User: The target is a response regulator receiver protein from Solidesulfovibrio, and the site mixes oily side chains with acidic ones. How can a binder cover the first kind without burying the second unpaired? I'm starting from an 84-residue minibinder.

Target sequence: MTSERIRVLIIDDEALLGLAAQDYLEDEGRFEAFVAEDAESGLDLLRRQAIDVCLVDLRLPGSSGIEFMLQAQDLYPALRFLVHTGSPEEQFPKAIMQDIPGFRGVLYKPVADMEVIVRALDNALR

Starting binder: MREKIRALIEEILSYEFEELSEPGQKLWRVFFYYEQFLDKHSGERTKRYVDYAIEIARKHKNEAFLKILLRMKEYAEELIREEQ

Computed backbone of the complex, before any changes:
Amino acid sequence: MTSERIRVLIIDDEALLGLAAQDYLEDEGRFEAFVAEDAESGLDLLRRQAIDVCLVDLRLPGSSGIEFMLQAQDLYPALRFLVHTGSPEEQFPKAIMQDIPGFRGVLYKPVADMEVIVRALDNALR
Amino acid sequence: MREKIRALIEEILSYEFEELSEPGQKLWRVFFYYEQFLDKHSGERTKRYVDYAIEIARKHKNEAFLKILLRMKEYAEELIREEQ
């Protein structure tokens, strides 16, 4: 009844930041978190693992987080996305997010504390 | 040992973010997040973060951060010994 954790896929080429987010989310107790360092690895993981929400960096080596979200949304209509980006807000591509029905918000690195990420994940799944 | 590790994290965070290279900014952000839950980390988890950060600092030739991180590694190793 109370046992199923929220499954989060973190897609971020900053491997150490992904590890820190994974550790924090799992320590919080309600999340099971997975890390991929590029879009291809992220898509491969989605094929093997049920994921409820992705935390996606827009700047990835060799591709973009937008392309990842478009592809993943097409394959998994129920999947939700939060963007977690170091790019400034004025560069955020608002228009294309209309093509990603599961998009639920953006967090700009660094957030004030890790609880901001937790709350955003909870809100994304409502 | 955590006090000594925190002091070294604070030394990293004392650098002006906007003046850091992009790899330096990434390391700065990691330690900004990591400091928030340092007290919850085992020495083994701490060493894992520090070893990876050393790899990044070496790759990008960030000698200032590398010096700090090598000291942090020594304290993380001592923390591991204390916890055994």
């Amino acid at each position: 009844m109370t046992s199923e954790r929220i499954r989060v896929l973190i897609i971020d080429d900053e491997a150490l930041l992904g590890l820190a987010a994974q550790d924090y989310l799992e320590d919080e107790g309600r999340f099971e978190a997975f890390v991929a360092e590029d879009a291809e690895s992220g898509l491969d993981l989605l094929r093997r693992q049920a994921i409820d929400v992705c935390l996606v960096d827009l700047r990835l080596p060799g591709s973009s987080g937008i392309e990842f979200m478009l592809q993943a949304q097409d394959l998994y209509p129920a999947l939700r996305f939060l963007v977690h980006t170091g790019s400034p807000e004025e560069q955020f591509p608002k228009a294309i997010m209309q093509d990603i029905p599961g998009f639920r918000g953006v967090l700009y690195k660094p957030v004030a504390d890790m609880e901001v990420i937790v709350r955003a994940l909870d809100n994304a799944l409502r | 040992m955590r006090e000594k590790i925190r002091a070294l994290i604070e030394e990293i965070l004392s650098y002006e973010f906007e003046e850091l290279s992009e790899p330096g900014q990434k390391l700065w952000r990691v330690f900004f997040y990591y400091e928030q839950f340092l007290d919850k980390h085992s020495g083994e988890r701490t060493k894992r973060y520090v070893d990876y950060a050393i790899e990044i600092a070496r790759k990008h030739k960030n000698e200032a951060f590398l010096k700090i991180l090598l000291r942090m590694k020594e304290y993380a190793e001592e923390l591991i010994r204390e916890e055994q």

Advisor: The starting design lays its second and third helices across the site, with nonpolar groups against the target's leucines and basic ones near its carboxylates. All structures and effects here are computed by prediction, and none is measured.

User: The first step is V30I/A53Q. Binder Val30 rests on target Leu16 and Leu17, while binder Ala53 grazes Leu16. What's the verdict?

Advisor: Unfavorable, with weaker predicted binding. The variant has no reliable placement, so its contacts are unknown. Both substitutions add bulk near Leu16 and may crowd it, but their effects can't be separated.

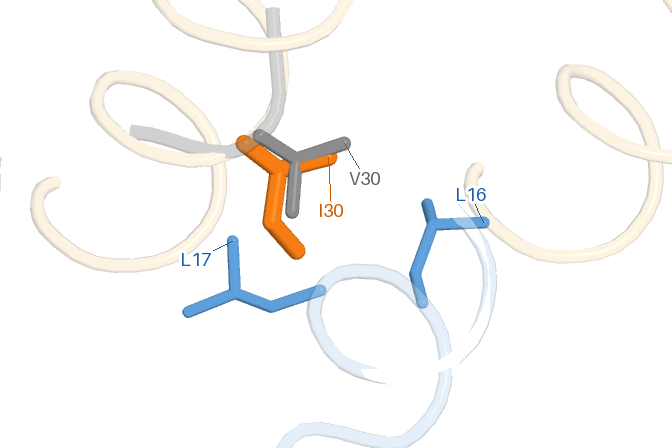
V30I near target Leu16 and Leu17, overlaid on the earlier pose, with the old side chain gray, the new one orange and target residues blue. Throughout, dashed lines are the polar contacts of just the one model drawn; the text counts only contacts that most of the models share.

User: Binder Tyr33 touches target Leu17, His84, Pro110, Val111 and Met114, hydrogen bonding to His84 and the Val111 backbone. Does Y33E raise, lower or preserve binding?

Advisor: It lowers predicted binding and leaves the pose uncertain. Glutamate probably can't replace the ring's packing, and it brings a charge into a largely nonpolar pocket.

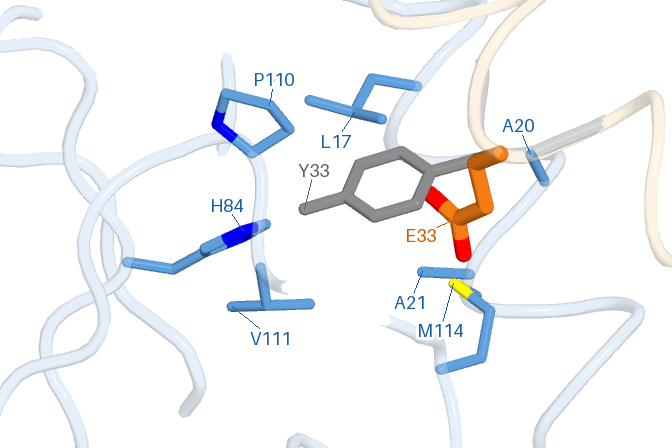
Y33E overlaid on the earlier pose, among target Leu17, His84, Pro110, Val111 and Met114.

User: Binder Lys26 forms a salt bridge with target Asp13 and leans on Glu14, and binder Ala53 skims Leu16. Does K26H/A53Q weaken or strengthen the association?

Advisor: It weakens it in the prediction, with no dependable pose. Shorter and mostly neutral, histidine may lose the salt bridge, though A53Q could also be responsible.

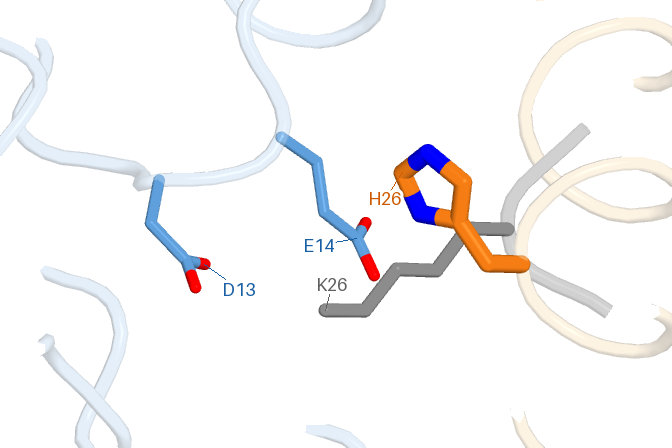
K26H beside target Asp13 and Glu14.

User: Binder Phe32 sits against target Pro110. Does binding rise after F32R?

Advisor: No, it's predicted to fall, and the docking becomes unclear. Aromatic faces pair well with proline rings, and a flexible, charged arginine is likely a poor replacement.

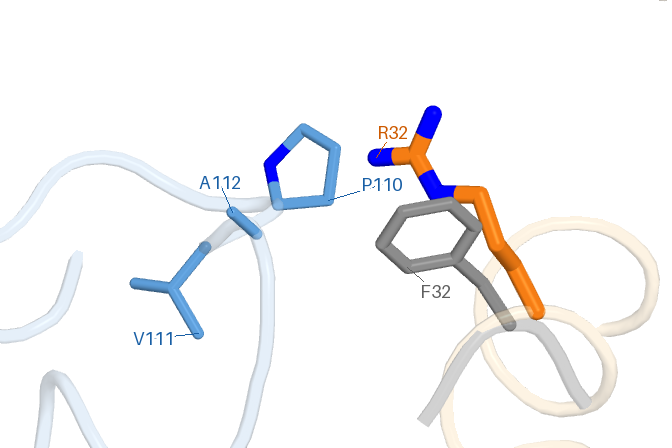
F32R near target Pro110, Val111 and Ala112.

User: Binder Arg45 lies against target Asp23 and makes salt bridges to it and Asp27. Weaker or stronger with R45H?

Advisor: Weaker, as modelled, with no trustworthy arrangement to inspect. Histidine presumably lacks the reach and charge to serve both aspartates.

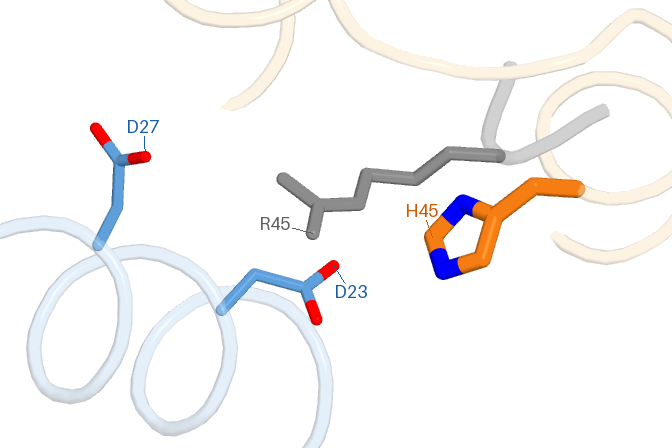
R45H with target Asp23 and Asp27.

User: Binder Gln36 touches target Asp113 and hydrogen bonds to the Met114 backbone. What's the binding verdict on Q36H?

Advisor: Unfavorable: weaker computed binding and an unresolved pose. Histidine can hydrogen bond too, but its rigid ring may not meet the backbone where glutamine's amide does.

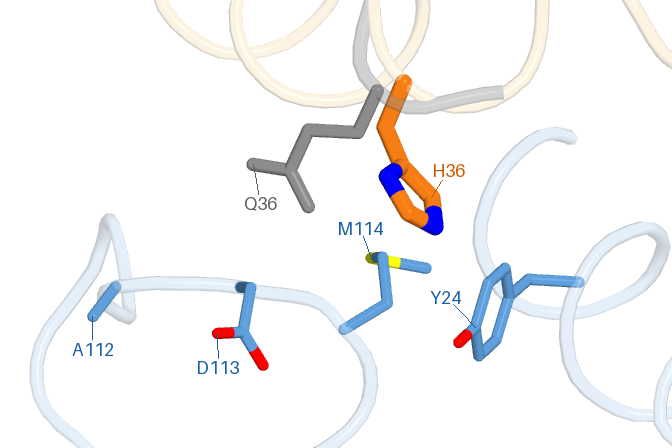
Q36H overlaid on the earlier pose, near target Ala112, Asp113 and Met114.

User: Binder Tyr52 covers target Ala15 and Leu16. What's the verdict on Y52M?

Advisor: Favorable: predicted binding improves, and this becomes the best design so far, the basis for what follows. Met52 touches the same two residues, so the contacts alone don't explain the gain. A flexible nonpolar chain may simply fit them more comfortably.

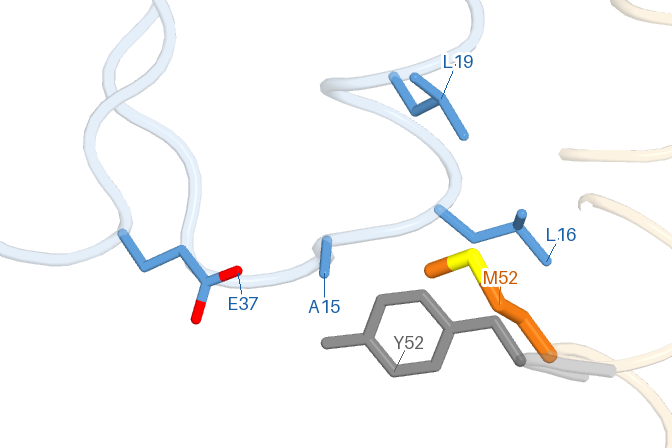
Y52M beside target Ala15, Leu16 and Leu19.

User: In that design, binder Arg29 lies along target Lys109, and His41, in a binder loop, brushes Asp23. Does R29F/H41Y raise, lower or preserve binding?

Advisor: It's expected to lower it, and the binder's placement is doubtful. Arg29 pairs with target Glu14 in the starting model, so losing its charge may matter, but H41Y could contribute too.

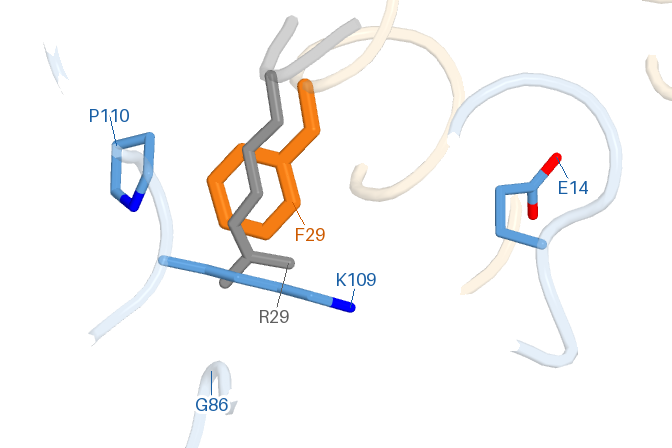
R29F near target Glu14, Gly86, Lys109 and Pro110.

User: Binder Trp28 only just reaches target Pro110. Does W28Y weaken or strengthen the association?

Advisor: The model says it weakens it. Tyr28 makes no consistent target contact. So small a loss is a thin explanation, and the larger ring may also support the binder's own fold.

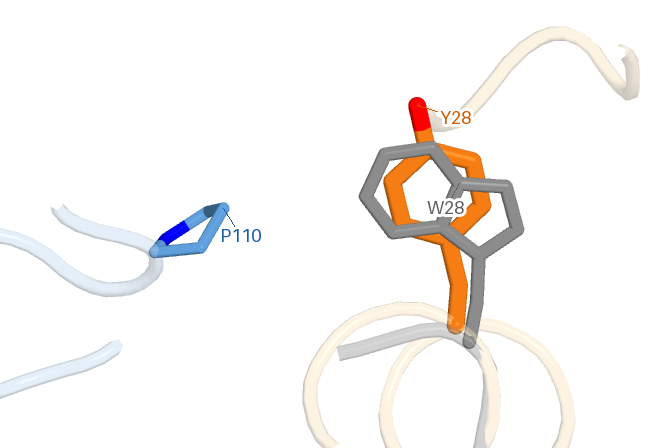
W28Y near target Pro110.

User: Back to binder Arg29 and its contact with target Lys109. Does binding rise after R29W?

Advisor: No, it falls in the prediction, although Trp29 keeps Lys109 and adds Pro110. The extra packing perhaps fails to make up for a positive charge lost near acidic residues.

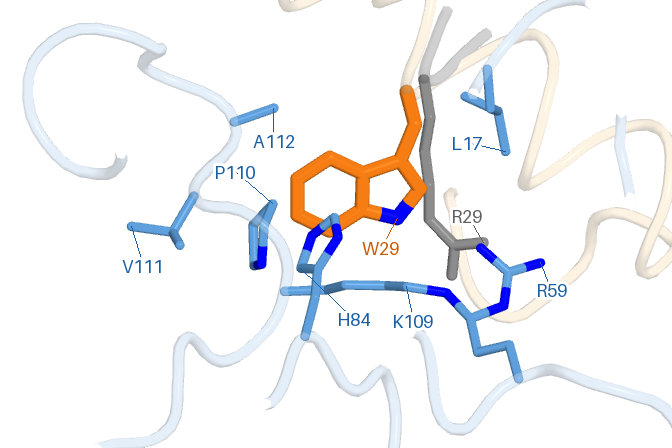
R29W with target residues including Leu17, Lys109 and Pro110.

User: E16D/R29W replaces the same arginine and shortens binder Glu16, a loop residue with no lasting target contact. Weaker or stronger?

Advisor: Predicted weaker than the best design so far. Binder Asp16 stays off the interface, Trp29 again meets target Lys109 and Pro110, and binder Tyr33 loses Pro110. The tryptophan may compete with Tyr33, though that loss isn't seen with R29W alone.

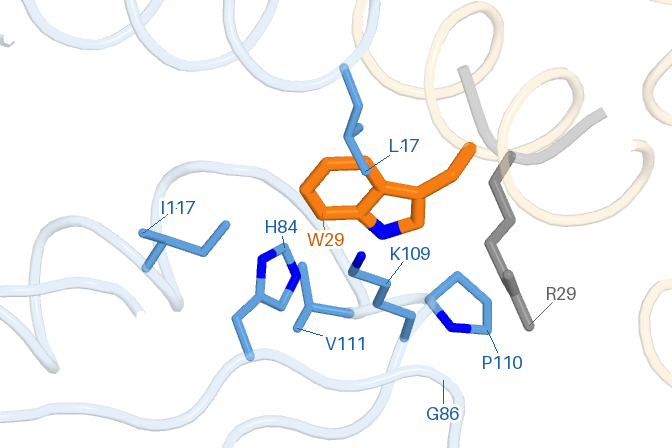
R29W, from E16D/R29W, near target His84, Lys109, Pro110 and Val111.

User: Binder Arg48 rests on target Leu19. What's the binding verdict on R48F?

Advisor: Strongly unfavorable: predicted binding is much weaker, and no convincing pose emerges. That single contact doesn't explain the size of the drop. Arginine can lay its carbon chain on leucine while keeping its charge in water, which may suit this acidic target better than a rigid ring.

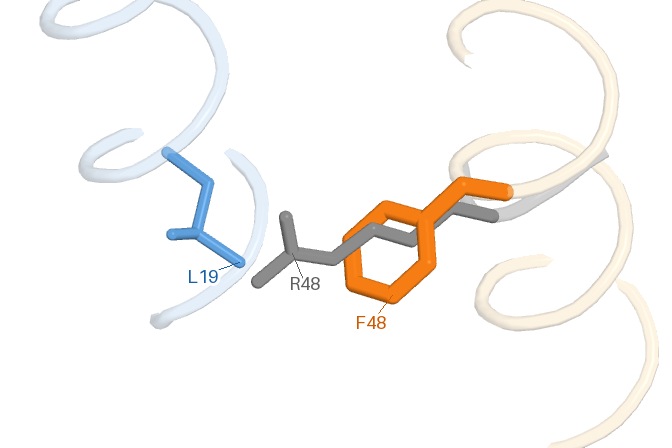
R48F beside target Leu19.

User: What's the verdict on R29H, a smaller ring where binder Arg29 meets target Lys109?

Advisor: Unfavorable, with weaker modelled binding and an unsettled pose. Rings both large and small have now fared worse here, which suggests that arginine's charge or flexibility matters.

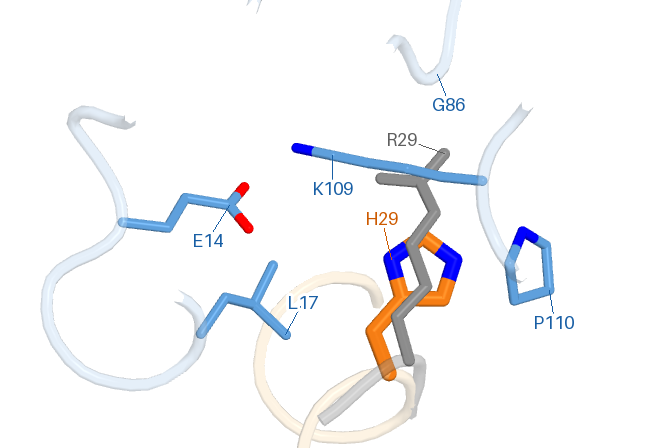
R29H near target Glu14, Lys109 and Pro110.

User: Binder Tyr49 spans target Leu16, Leu19 and Ala20 and hydrogen bonds to Asp23. Does Y49Q raise, lower or preserve binding?

Advisor: It lowers predicted binding sharply, leaving no credible pose. Glutamine can hydrogen bond, but it probably can't both cover the nonpolar patch and reach the aspartate.

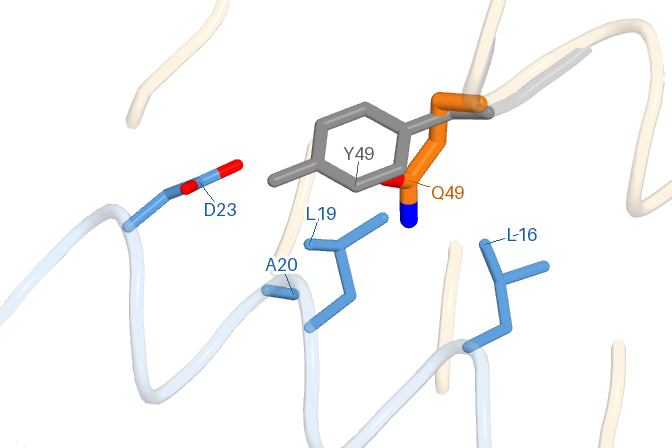
Y49Q overlaid on the earlier pose, with target Leu16, Leu19, Ala20 and Asp23.

User: R29W/K47L changes binder Arg29, on target Lys109, and binder Lys47, which has no regular target contact. Does it weaken or strengthen the association?

Advisor: It's computed to weaken it. Leu47 stays clear of the target, while Trp29 spreads over target Leu17, Gly86, Lys109 and Pro110. Binder Trp28 gains packing on Pro110 and binder Ile56 on Leu16, but binder Tyr33 loses Pro110. Again, added contacts apparently don't compensate for the arginine.

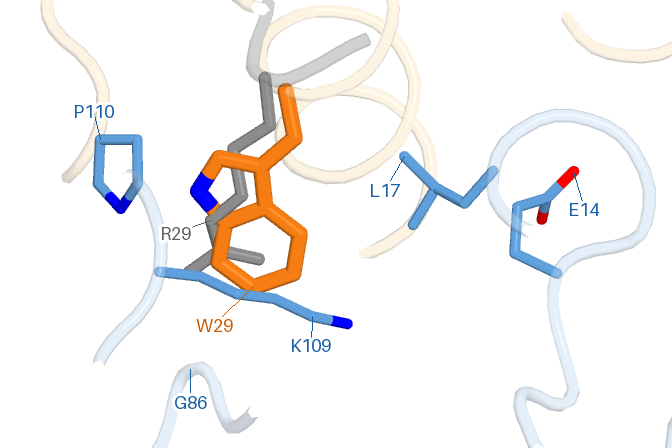
R29W, from R29W/K47L, among target Glu14, Leu17, Gly86, Lys109 and Pro110.

User: In the best design so far, binder Lys26 lies against target Glu14. Does binding rise after K26I?

Advisor: No, it's expected to fall, and the pose is ambiguous. Like the earlier histidine, isoleucine gives up a positive charge beside target Asp13 and Glu14, a plausible cause.

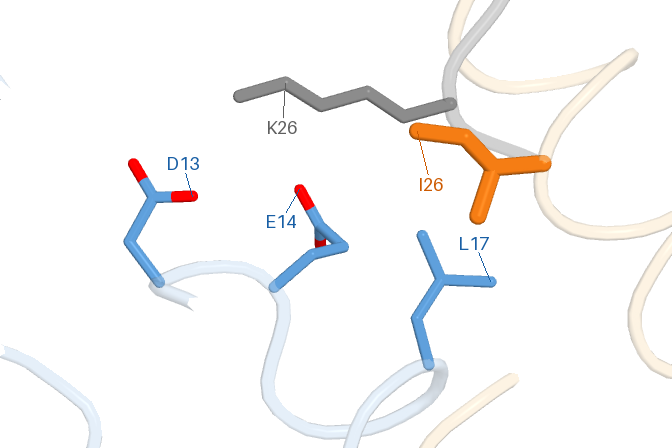
K26I near target Asp13, Glu14 and Leu17.

User: Binder Tyr34 has no persistent target contact, and binder His41 just brushes target Asp23. Weaker or stronger with Y34F/H41S?

Advisor: Much stronger by prediction, so both substitutions are kept. Neither new residue holds a target contact. Elsewhere, binder Gln36 gains packing on target Met114 and binder Phe37 on Asp23, while Met52 loses Ala15. Removing a hydroxyl and shrinking a loop residue may let the second helix seat better, but neither substitution can be credited alone.

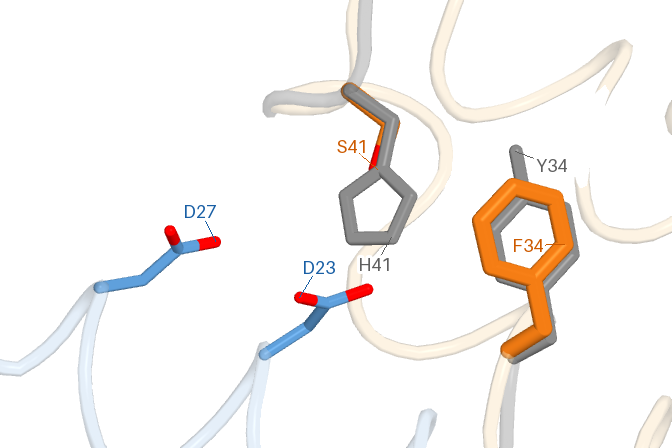
H41S and Y34F, with target Asp23 and Asp27.

User: Which design comes out best overall?

Advisor: The one carrying Y34F/H41S/Y52M, whose interface is confidently modelled and whose predicted binding is far better than the start's.

Final binder: MREKIRALIEEILSYEFEELSEPGQKLWRVFFYFEQFLDKSSGERTKRYVDMAIEIARKHKNEAFLKILLRMKEYAEELIREEQ

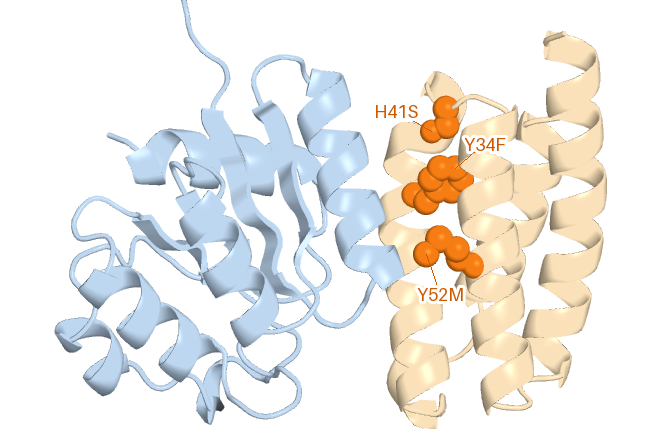
The whole final complex, with the target pale blue, the binder pale orange and side chains that differ from the start as orange spheres.

User: So what does this target want from a binder?

Advisor: The predictions favor tyrosines that both pack and hydrogen bond: binder Tyr33 in the pocket by target His84 and Val111, and binder Tyr49 across Leu16, Leu19 and Ala20 to Asp23. Around them they favor nonpolar binder residues, with Val30 and Met52 on target Leu16, Phe32 on Pro110 and Phe37 on Ala20 and Tyr24. Binder Gln36 supplies an amide for the target backbone at Ala112 and Met114.

They also favor long basic side chains at binder positions 26, 29, 45 and 48, with Arg45 bridging target Asp23 and Asp27. Off the interface, they favor keeping Trp28 and pairing Phe34 with Ser41. They disfavor swapping the basic residues for rings or nonpolar groups, even when that adds contacts, and replacing Phe32, Tyr33 or Tyr49 with charged or polar chains.